# Designing a minibinder against a baseplate hub subunit

The target is the baseplate hub subunit from unclassified Caudoviricetes, or possibly one domain of it.

Target sequence: MALPTIQSSIKISKIGDKRLKIRAFTGNEEKALLLAKMQGDKTSLIQTLVDVLTSCSDYDVSTLTEGELERLFLDIRCISVSDTLEPNLICQKCKAPNPVKIPATSLKNPEKYVVEIDLKAGEDDEKNEIFVRLRTPTIAKVMEANDKEDADMFVIFSSVSSVFDSKGNIYDSFEFEEFKPWFMSLSGVYVQALAFVRNSPKMSYAKEFQCVKCGEDQQFEIRGLHDFLH

Starting binder sequence: GKRRVIVIVIYPDGDYDRQTYIVPRDARSVELTVSFDGRDYTVEFELPDPDDDDDVFHVVVYDGKAYIFDSRFKLLETLPLKR

A model of the two together, with the target as the first chain:
């Protein structure tokens, strides 16, 4: 007899206002994640996570932000592996590893995963204020920027949701090659834009601990996806 | 409550690191150690009045300086890195 079809249990992942159908990892996803972890390459790991999470959900996860992707990964991990994270916290004084157990329910969601800001670009000849509106970039846009010579400017460009003035005019007829020199000619906005696109809202967690080796009291806070892979 | 300080270190090659520090709401100042170019630096800055609604601050370490932003990415202060 041929091998039977096995039915997957479907759960719901709640990410801000999104509700995504998810299933647990199979051996296919487990193997892919193990191989990506062994590679140690950040870009390869992110691509593997996008592929794995797309397979486990009914959603094009590349359209999510980094923070949303992390939330989705945590939810799928909870139904696949454990509802408890077990990182090794590295003592800042003596560098000894400190194994801990962190309940997934103790991680705090941001108020919003997708936010916008308006950068003041300056004024035109008629004294109209000009603004550049940025929106939290998607993983797809961050990954695309990694292939570009100027990744920082490309991710900023890709995060532009609108260029407008105080009278309500919209400036929407430009490409990257036009946007970059214009944007870089502005005063005081580049580092602000960079700060925004690299500080996407994400889950937070902090824990005080005492090093098991040297006894130093210190604080741990979550750093990113790598803390979830253990 | 507590306040969060989100630190991004941006390297010349386009790579970056992100770390979040949790500070008490009544803290008047923050001292952070950031690693840049294989060395440790100290960034120290004052926090606004604890009665202020801002719970999140952003610190960007870029091109040898620390830029301190409020929750809406308005620049509050630019500081040199200290060894």
């Amino acid at each position: 007899m041929a091998l039977p079809t096995i039915q997957s249990s479907i759960k719901i992942s709640k990410i801000g206002d999104k509700r995504l159908k998810i299933r647990a990892f199979t051996g296919n996803e487990e193997k892919a994640l193990l191989l990506a972890k062994m590679q140690g390459d950040k870009t390869s790991l992110i691509q593997t996570l996008v592929d794995v999470l797309t397979s486990c959900s009914d959603y094009d996860v590349s359209t999510l932000t980094e923070g949303e992707l992390e939330r989705l990964f945590l939810d799928i991990r909870c139904i696949s592996v454990s509802d408890t994270l077990e990182p090794n916290l590295i003592c800042q004084k003596c560098k000894a590893p400190n194994p801990v157990k962190i309940p997934a329910t103790s991680l705090k969601n941001p108020e919003k995963y997708v936010v916008e800001i308006d950068l003041k670009a300056g004024e035109d000849d008629e004294k109209n204020e000009i603004f550049v509106r940025l929106r939290t970039p998607t993983i797809a846009k961050v990954m695309e920027a990694n292939d570009k010579e100027d990744a920082d400017m490309f991710v900023i460009f890709s995060s532009v949701s609108s260029v407008f003035d105080s009278k309500g005019n919209i400036y929407d007829s430009f490409e990257f090659e036009e946007f970059k020199p214009w944007f870089m000619s502005l005063s005081g906005v580049y580092v602000q834009a960079l700060a925004f696109v690299r500080n996407s809202p994400k889950m937070s967690y902090a824990k005080e601990f005492q090093c098991v080796k040297c006894g130093e009291d210190q604080q741990f806070e979550i750093r990113g996806l790598h803390d979830f892979l253990h | 409550g507590k306040r969060r300080v989100i630190v991004i270190v941006i390297y010349p090659d386009g790579d970056y690191d992100r770390q979040t520090y949790i500070v008490p709401r009544d803290a008047r100042s923050v001292e952070l150690t950031v690693s840049f170019d294989g060395r440790d630096y100290t960034v120290e800055f004052e926090l606004p009045d604890p009665d202020d609604d801002d719970d999140v601050f952003h610190v960007v370490v870029y091109d040898g300086k620390a830029y301190i932003f409020d929750s809406r990415f308005k620049l509050l202060e630019t500081l040199p890195l200290k060894r």

All structures and binding outcomes here are computed predictions, with no laboratory measurements behind them.

## The target helix and neighboring strand

What do Phe69His and Phe73Tyr do to the starting binder? Its Phe69 rests against target Val191, Gln192 and Ala195. Its loop residue Phe73 covers target Ile117, Ala195, Phe196 and Asn199, with a backbone hydrogen bond to Gln192.

Result: The predicted loss is large, so the starting design remains the current lead. No reliable binding arrangement emerges. Both mutations add polarity near a largely nonpolar patch, but their effects cannot be separated here.

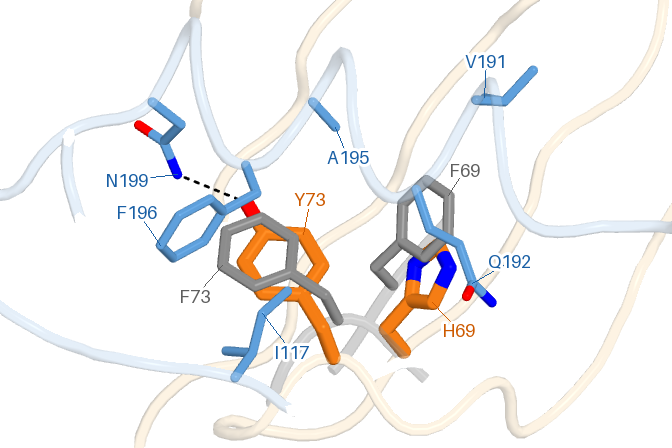
Phe69His and Phe73Tyr near target Val191, Ala195 and Phe196, with old side chains in gray, new ones in orange and target residues in blue. Each close-up shows one of several predicted models, with close polar atoms joined by dashes; the text counts only contacts that most of the models share.

How do Gln19Leu and Val60Ile fare together? Binder Gln19, on strand 2, grazes target Glu221, while binder Val60, on strand 5, meets Val191 and Ala195 of the target helix.

Result: This design is expected to be a weaker binder and is set aside. Its placement on the target is uncertain. Isoleucine may crowd the helix, though either mutation could be responsible.

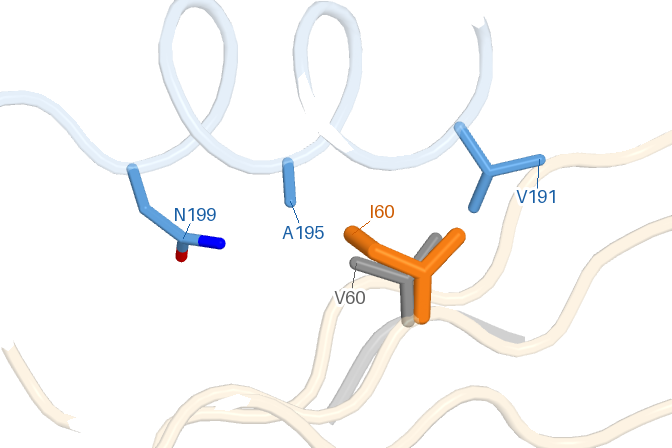
Val60Ile beside target Val191, Ala195 and Asn199.

What about Phe69Tyr alone? It adds a hydroxyl to the binder's strand 6 ring, which lies against target Val191, Gln192 and Ala195.

Result: The predicted effect is strongly negative, and Phe69 stays. The complex cannot be modelled with confidence. The site probably lacks room or a hydrogen-bond partner for the hydroxyl, consistent with the earlier loss involving polar histidine.

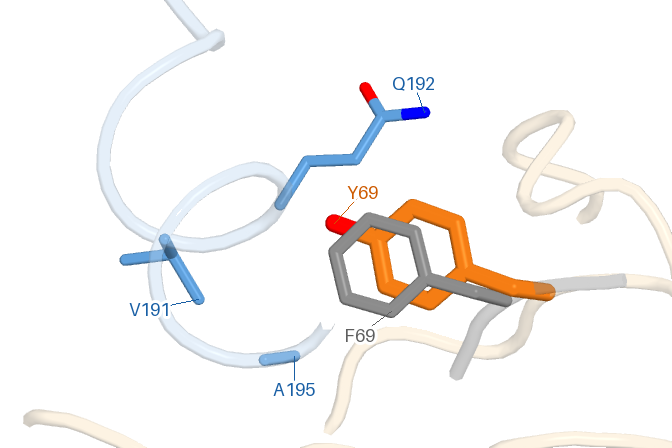
Phe69Tyr beside target Val191, Gln192 and Ala195.

## The binder's first strands and central sheet

What follows from Ile8Leu? Binder Ile8, on strand 1, contacts target Asn199 just beyond the helix.

Result: A predicted gain makes this design the current lead. Leu8 leans on target Arg198 instead. Binder Gly14 gains a backbone hydrogen bond to that arginine, while binder Ile22 loses one to target Gln219. Moving the side chain's branch point may improve the fit at the helix end.

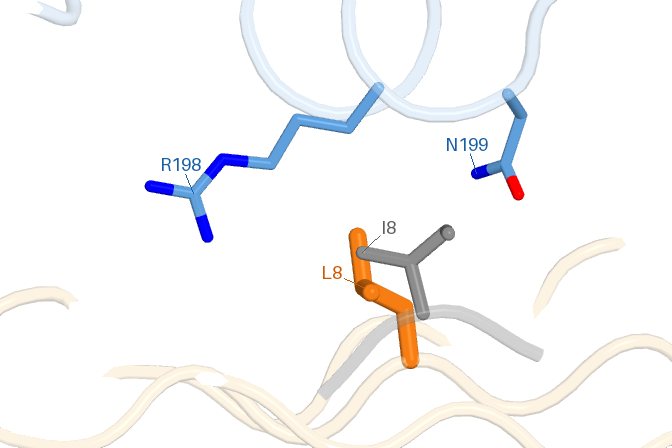
Ile8Leu with target Arg198 and Asn199.

How does the binder respond to Lys2Tyr, Ile6Thr and Ile22Val? Its Lys2 hydrogen-bonds to target Gln219, and its Ile6 and Ile22 lie against target Arg223 and Glu221, respectively.

Result: The design is expected to be a much weaker binder and is dropped. It finds no dependable position on the target. Removing a charged group and trimming two nonpolar side chains may loosen its hold along the target strand.

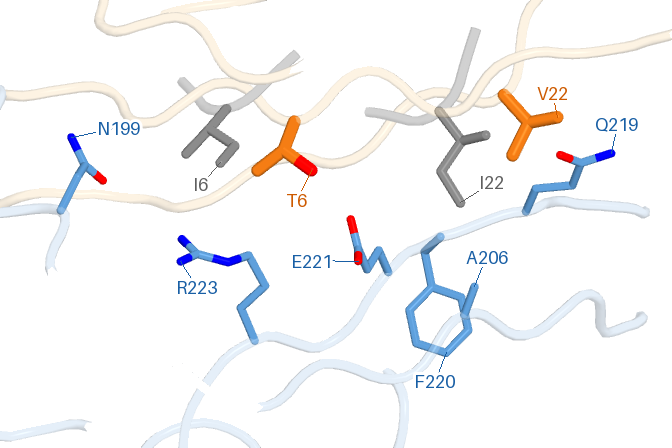
Ile22Val and Ile6Thr, overlaid on the earlier complex, near target Asn199, Gln219, Glu221 and Arg223.

What happens with Arg18His and Phe69Leu? Binder Arg18, on strand 2, hydrogen-bonds to the target's Arg198 backbone and Asn199, close to positively charged target Lys202. Binder Phe69 contacts target Val191, Gln192 and Ala195.

Result: The predicted effect is positive, and both mutations join the current lead. His18 keeps the hydrogen bonds, Leu69 retains only the contact with target Gln192, and binder Tyr21 reaches target Gln92. A mostly neutral histidine plausibly relieves charge repulsion, although leucine may also contribute.

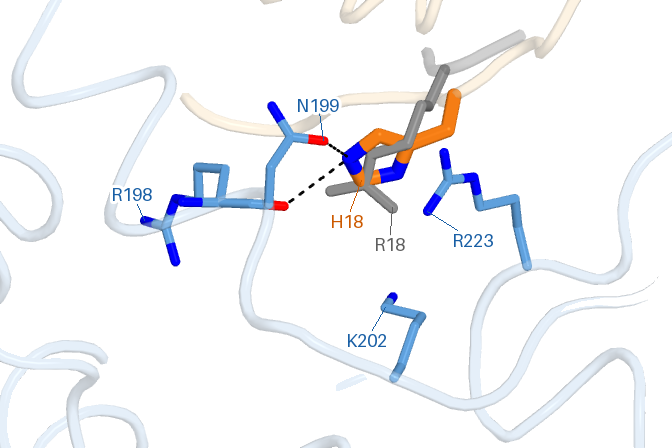
Arg18His among target Arg198, Asn199, Lys202 and Arg223.

## The binder's helix-facing strands and loop

Does Lys74Asn matter? Lys74, in the binder's loop, only brushes target Gln192.

Result: Predicted binding is essentially unchanged, and the current lead keeps Lys74. Asparagine makes the same glancing contact, suggesting that this position contributes little.

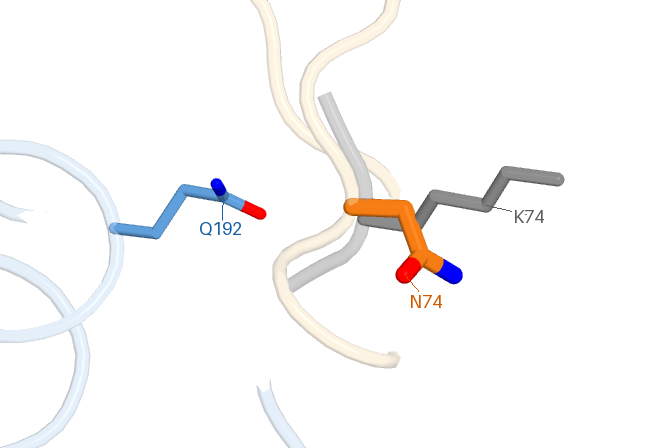
Lys74Asn near target Gln192.

What is the effect of Tyr67Leu? Binder Tyr67, on strand 6, sits against target Val191.

Result: There is a predicted loss, so Tyr67 stays. Leucine hardly reaches Val191, and binder Tyr62 shifts from target Tyr190 to Val191. The shorter side chain probably covers this part of the helix less well.

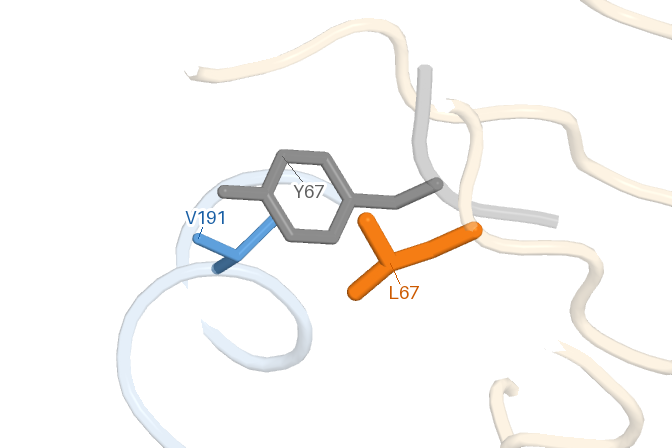
Tyr67Leu beside target Val191.

How does Leu75Arg fare? Binder Leu75, another loop residue, has only marginal contact with target Gln192.

Result: The predicted effect is neutral, leaving Leu75 in place. Arginine skims target Gly188 and Gln192, and its charge probably stays exposed to water.

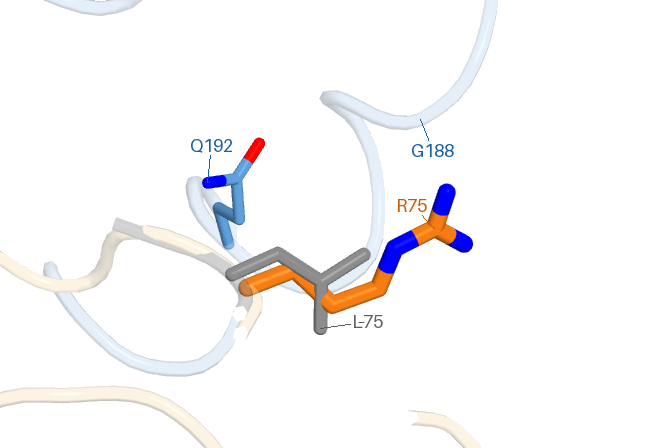
Leu75Arg near target Gly188 and Gln192.

What does His58Thr do? Binder His58, on strand 5, rests on target Asn199.

Result: This design is expected to be a weaker binder, and His58 is retained. Threonine scarcely reaches Asn199, and binder His18 loses its hydrogen bonds to target Arg198 and Asn199. The larger ring may help hold this polar cluster together.

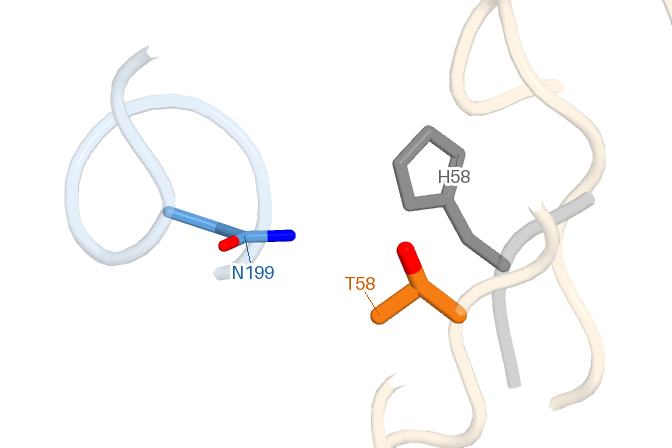
His58Thr beside target Asn199.

What comes of combining Leu32Ile, Phe73Tyr and Leu75Ile? Binder Leu32, on strand 3, has no lasting target contact. Binder Phe73 covers target Ile117, Ala195, Phe196 and Asn199, and binder Leu75 grazes target Gln192.

Result: The combination brings a predicted gain and becomes the current lead. Tyr73 keeps the nonpolar contacts, and Ile75 settles against target Gln192. Binder Lys2 gains a salt bridge to target Glu208, and binder Leu8 reaches target Leu194. Better overall seating may explain the gain, but no single mutation can take credit. The tolerance of Tyr73 here points toward Phe69His as the problem in their earlier pairing.

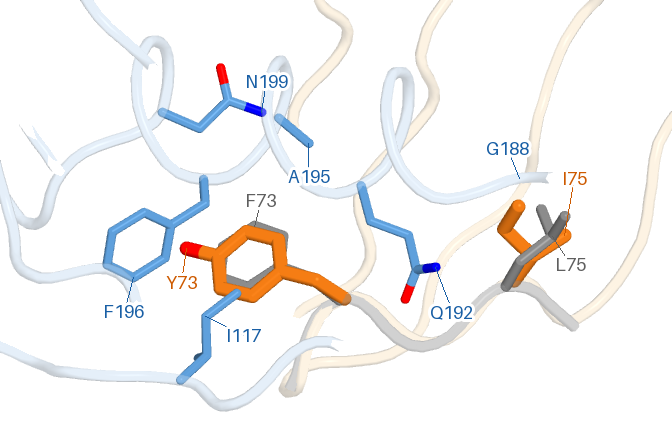
Phe73Tyr and Leu75Ile near target Ile117, Gln192, Ala195 and Phe196.

## The target's strand edge and nonpolar patch

What do Thr20Lys, Ile22Ser and Tyr67Met change? Binder Thr20 contacts target Glu221, binder Ile22 spans target Gln219 and Glu221, and binder Tyr67 covers target Val191.

Result: A large predicted loss leaves the current lead unchanged. Lys20 hydrogen-bonds to the target's Ile222 backbone, Ser22 bonds to target Gln219 and Glu221, and Met67 still meets target Val191. These contacts do not readily explain the loss, though new hydrogen bonds may fail to repay lost nonpolar bulk.

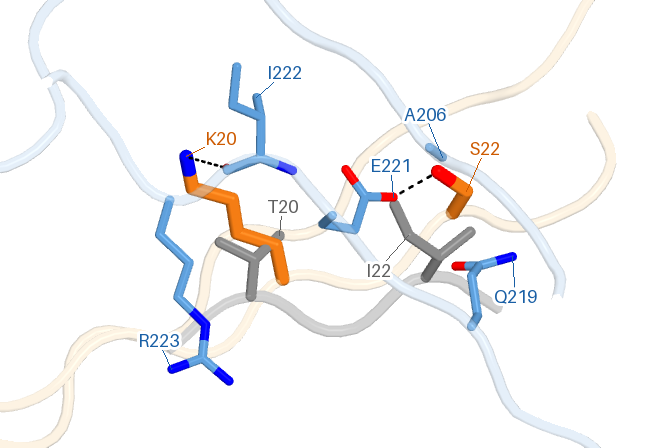
Ile22Ser and Thr20Lys along target Gln219, Glu221 and Ile222.

How do Leu8Ile, Tyr67Trp and Tyr73Phe behave together? Binder Leu8 touches target Leu194 and Arg198, binder Tyr67 touches target Val191, and binder Tyr73 covers target Ile117, Ala195 and Phe196.

Result: The predicted effect is strongly negative, and none is kept. Both new rings retain their partners, but Ile8 shifts to target Ala195 and Asn199. Binder Tyr16 and His18 lose hydrogen bonds to target Arg198 and Asn199, respectively. Undoing Ile8Leu probably contributes, and tryptophan's bulk may too.

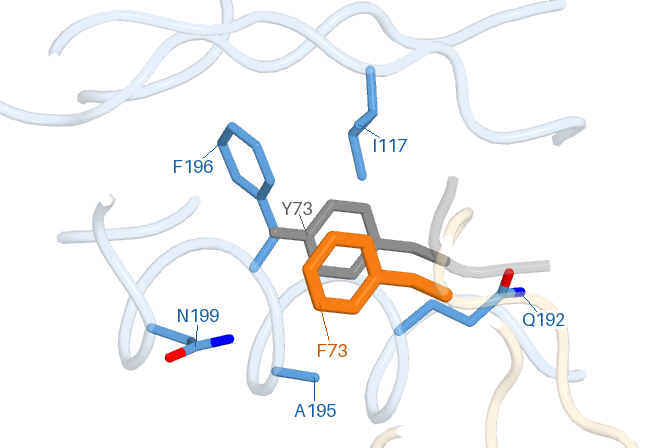
Tyr73Phe beside target Ile117, Ala195 and Phe196.

What about Gly14Ala with Val60Arg? Binder Gly14 lightly touches target Asp152, while binder Val60 nestles against target Val191 and Ala195.

Result: The design is expected to be a much weaker binder and is discarded. No trustworthy complex emerges. A long, charged arginine probably fits poorly against this nonpolar surface, although a cost from Ala14 cannot be excluded.

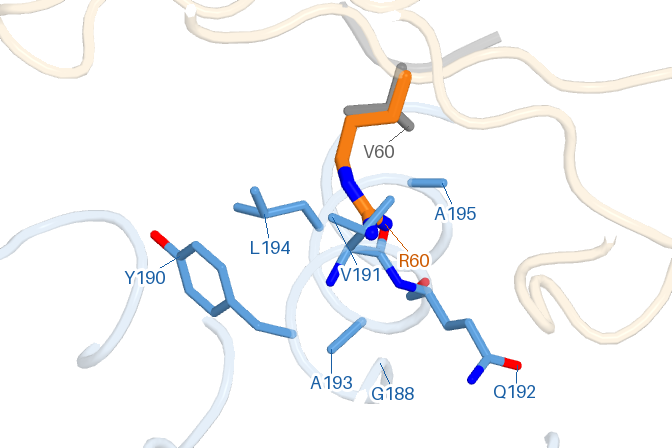
Val60Arg, overlaid on the earlier complex, near target Val191, Leu194 and Ala195.

What happens when Ile6Tyr accompanies Tyr73Phe? Binder Ile6 contacts target Asn199 and Arg223, and binder Tyr73 lies over target Ile117, Ala195 and Phe196.

Result: Binding is predicted to be about the same, so the current lead stands. Tyr6 contacts target Arg223 and hydrogen-bonds to target Glu221, while Phe73 keeps the nonpolar patch covered. Binder His18 and His58 lose their hydrogen bonds to target Asn199, so gains and losses may cancel.

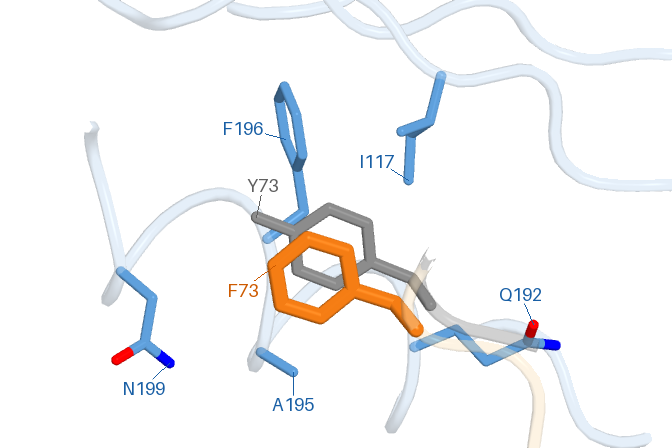
Tyr73Phe with target Ile117, Phe196 and Asn199.

## The target helix and nearby positive charges

What does His18Arg do alone? Binder His18 hydrogen-bonds to the target's Arg198 backbone and Asn199.

Result: The predicted loss is large, and His18 stays. Arginine gives up those bonds and lies against target Arg223, with target Lys202 also close. Repulsion among positive charges is a likely cause, supporting a role for histidine in the earlier gain.

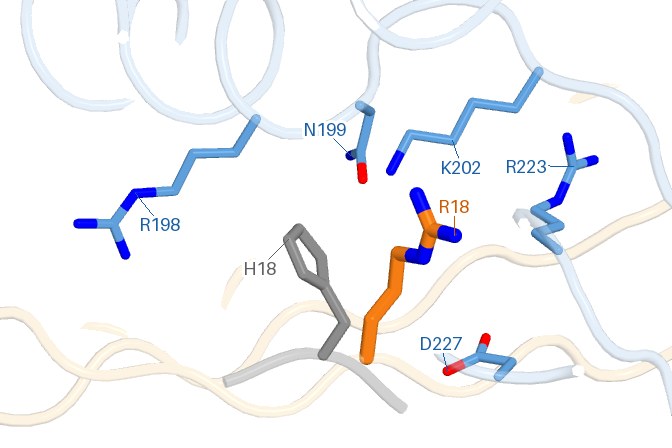
His18Arg among target Arg198, Asn199, Lys202 and Arg223.

How does a design with Lys2His, His18Lys and Leu69Met fare? Binder Lys2 pairs with target Glu208 and hydrogen-bonds to target Gln219. Binder His18 bonds to target Arg198 and Asn199, and binder Leu69 touches target Gln192.

Result: The predicted effect is negative, and the current lead is retained. His2 makes no stable target contact. Lys18 keeps the backbone bond to target Arg198 but sits near target Lys202, while Met69 spreads across target Val191, Gln192 and Ala195. The lost salt bridge and added repulsion may outweigh any benefit from methionine.

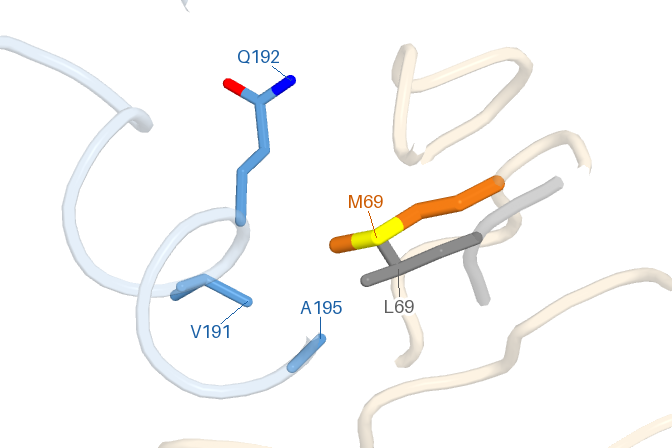
Leu69Met beside target Val191, Gln192 and Ala195.

## The whole interface

The best design overall carries Ile8Leu, Arg18His, Leu32Ile, Phe69Leu, Phe73Tyr and Leu75Ile. It has a confidently modelled interface and is expected to be a much stronger binder than the starting design.

Final binder sequence: GKRRVIVLVIYPDGDYDHQTYIVPRDARSVEITVSFDGRDYTVEFELPDPDDDDDVFHVVVYDGKAYILDSRYKILETLPLKR

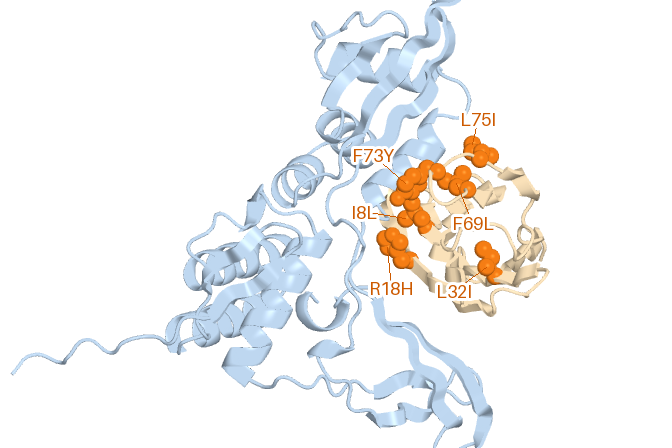
The final complex, with the target in pale blue, the binder in pale orange and side chains that differ from the start as orange spheres.

Against the target helix, the predictions favor a closely fitted, mostly nonpolar binder surface: leucine at 8, compact valine at 60, tyrosine at 67, a nonpolar residue such as leucine at 69, and an aromatic ring at 73. Binder Tyr62 and Ile75 extend this surface, though positions 74 and 75 appear tolerant of change.

Around target Arg198 and Asn199, the predictions favor uncharged hydrogen-bonding partners, especially binder His18 and His58, alongside Tyr16. Along the target strands, binder Lys2 and Arg4 form salt bridges with target Glu208 and Glu221, while binder Ile6, Thr20 and Ile22 supply close packing. None of these strand contacts is tested alone.

The predictions argue against a positive charge at binder position 18, a polar ring at 69, and shorter side chains at 58 or 67. Less certainly, because the evidence comes from combined mutations, they also disfavor enlarging binder Val60, shrinking Ile22 or replacing Lys2.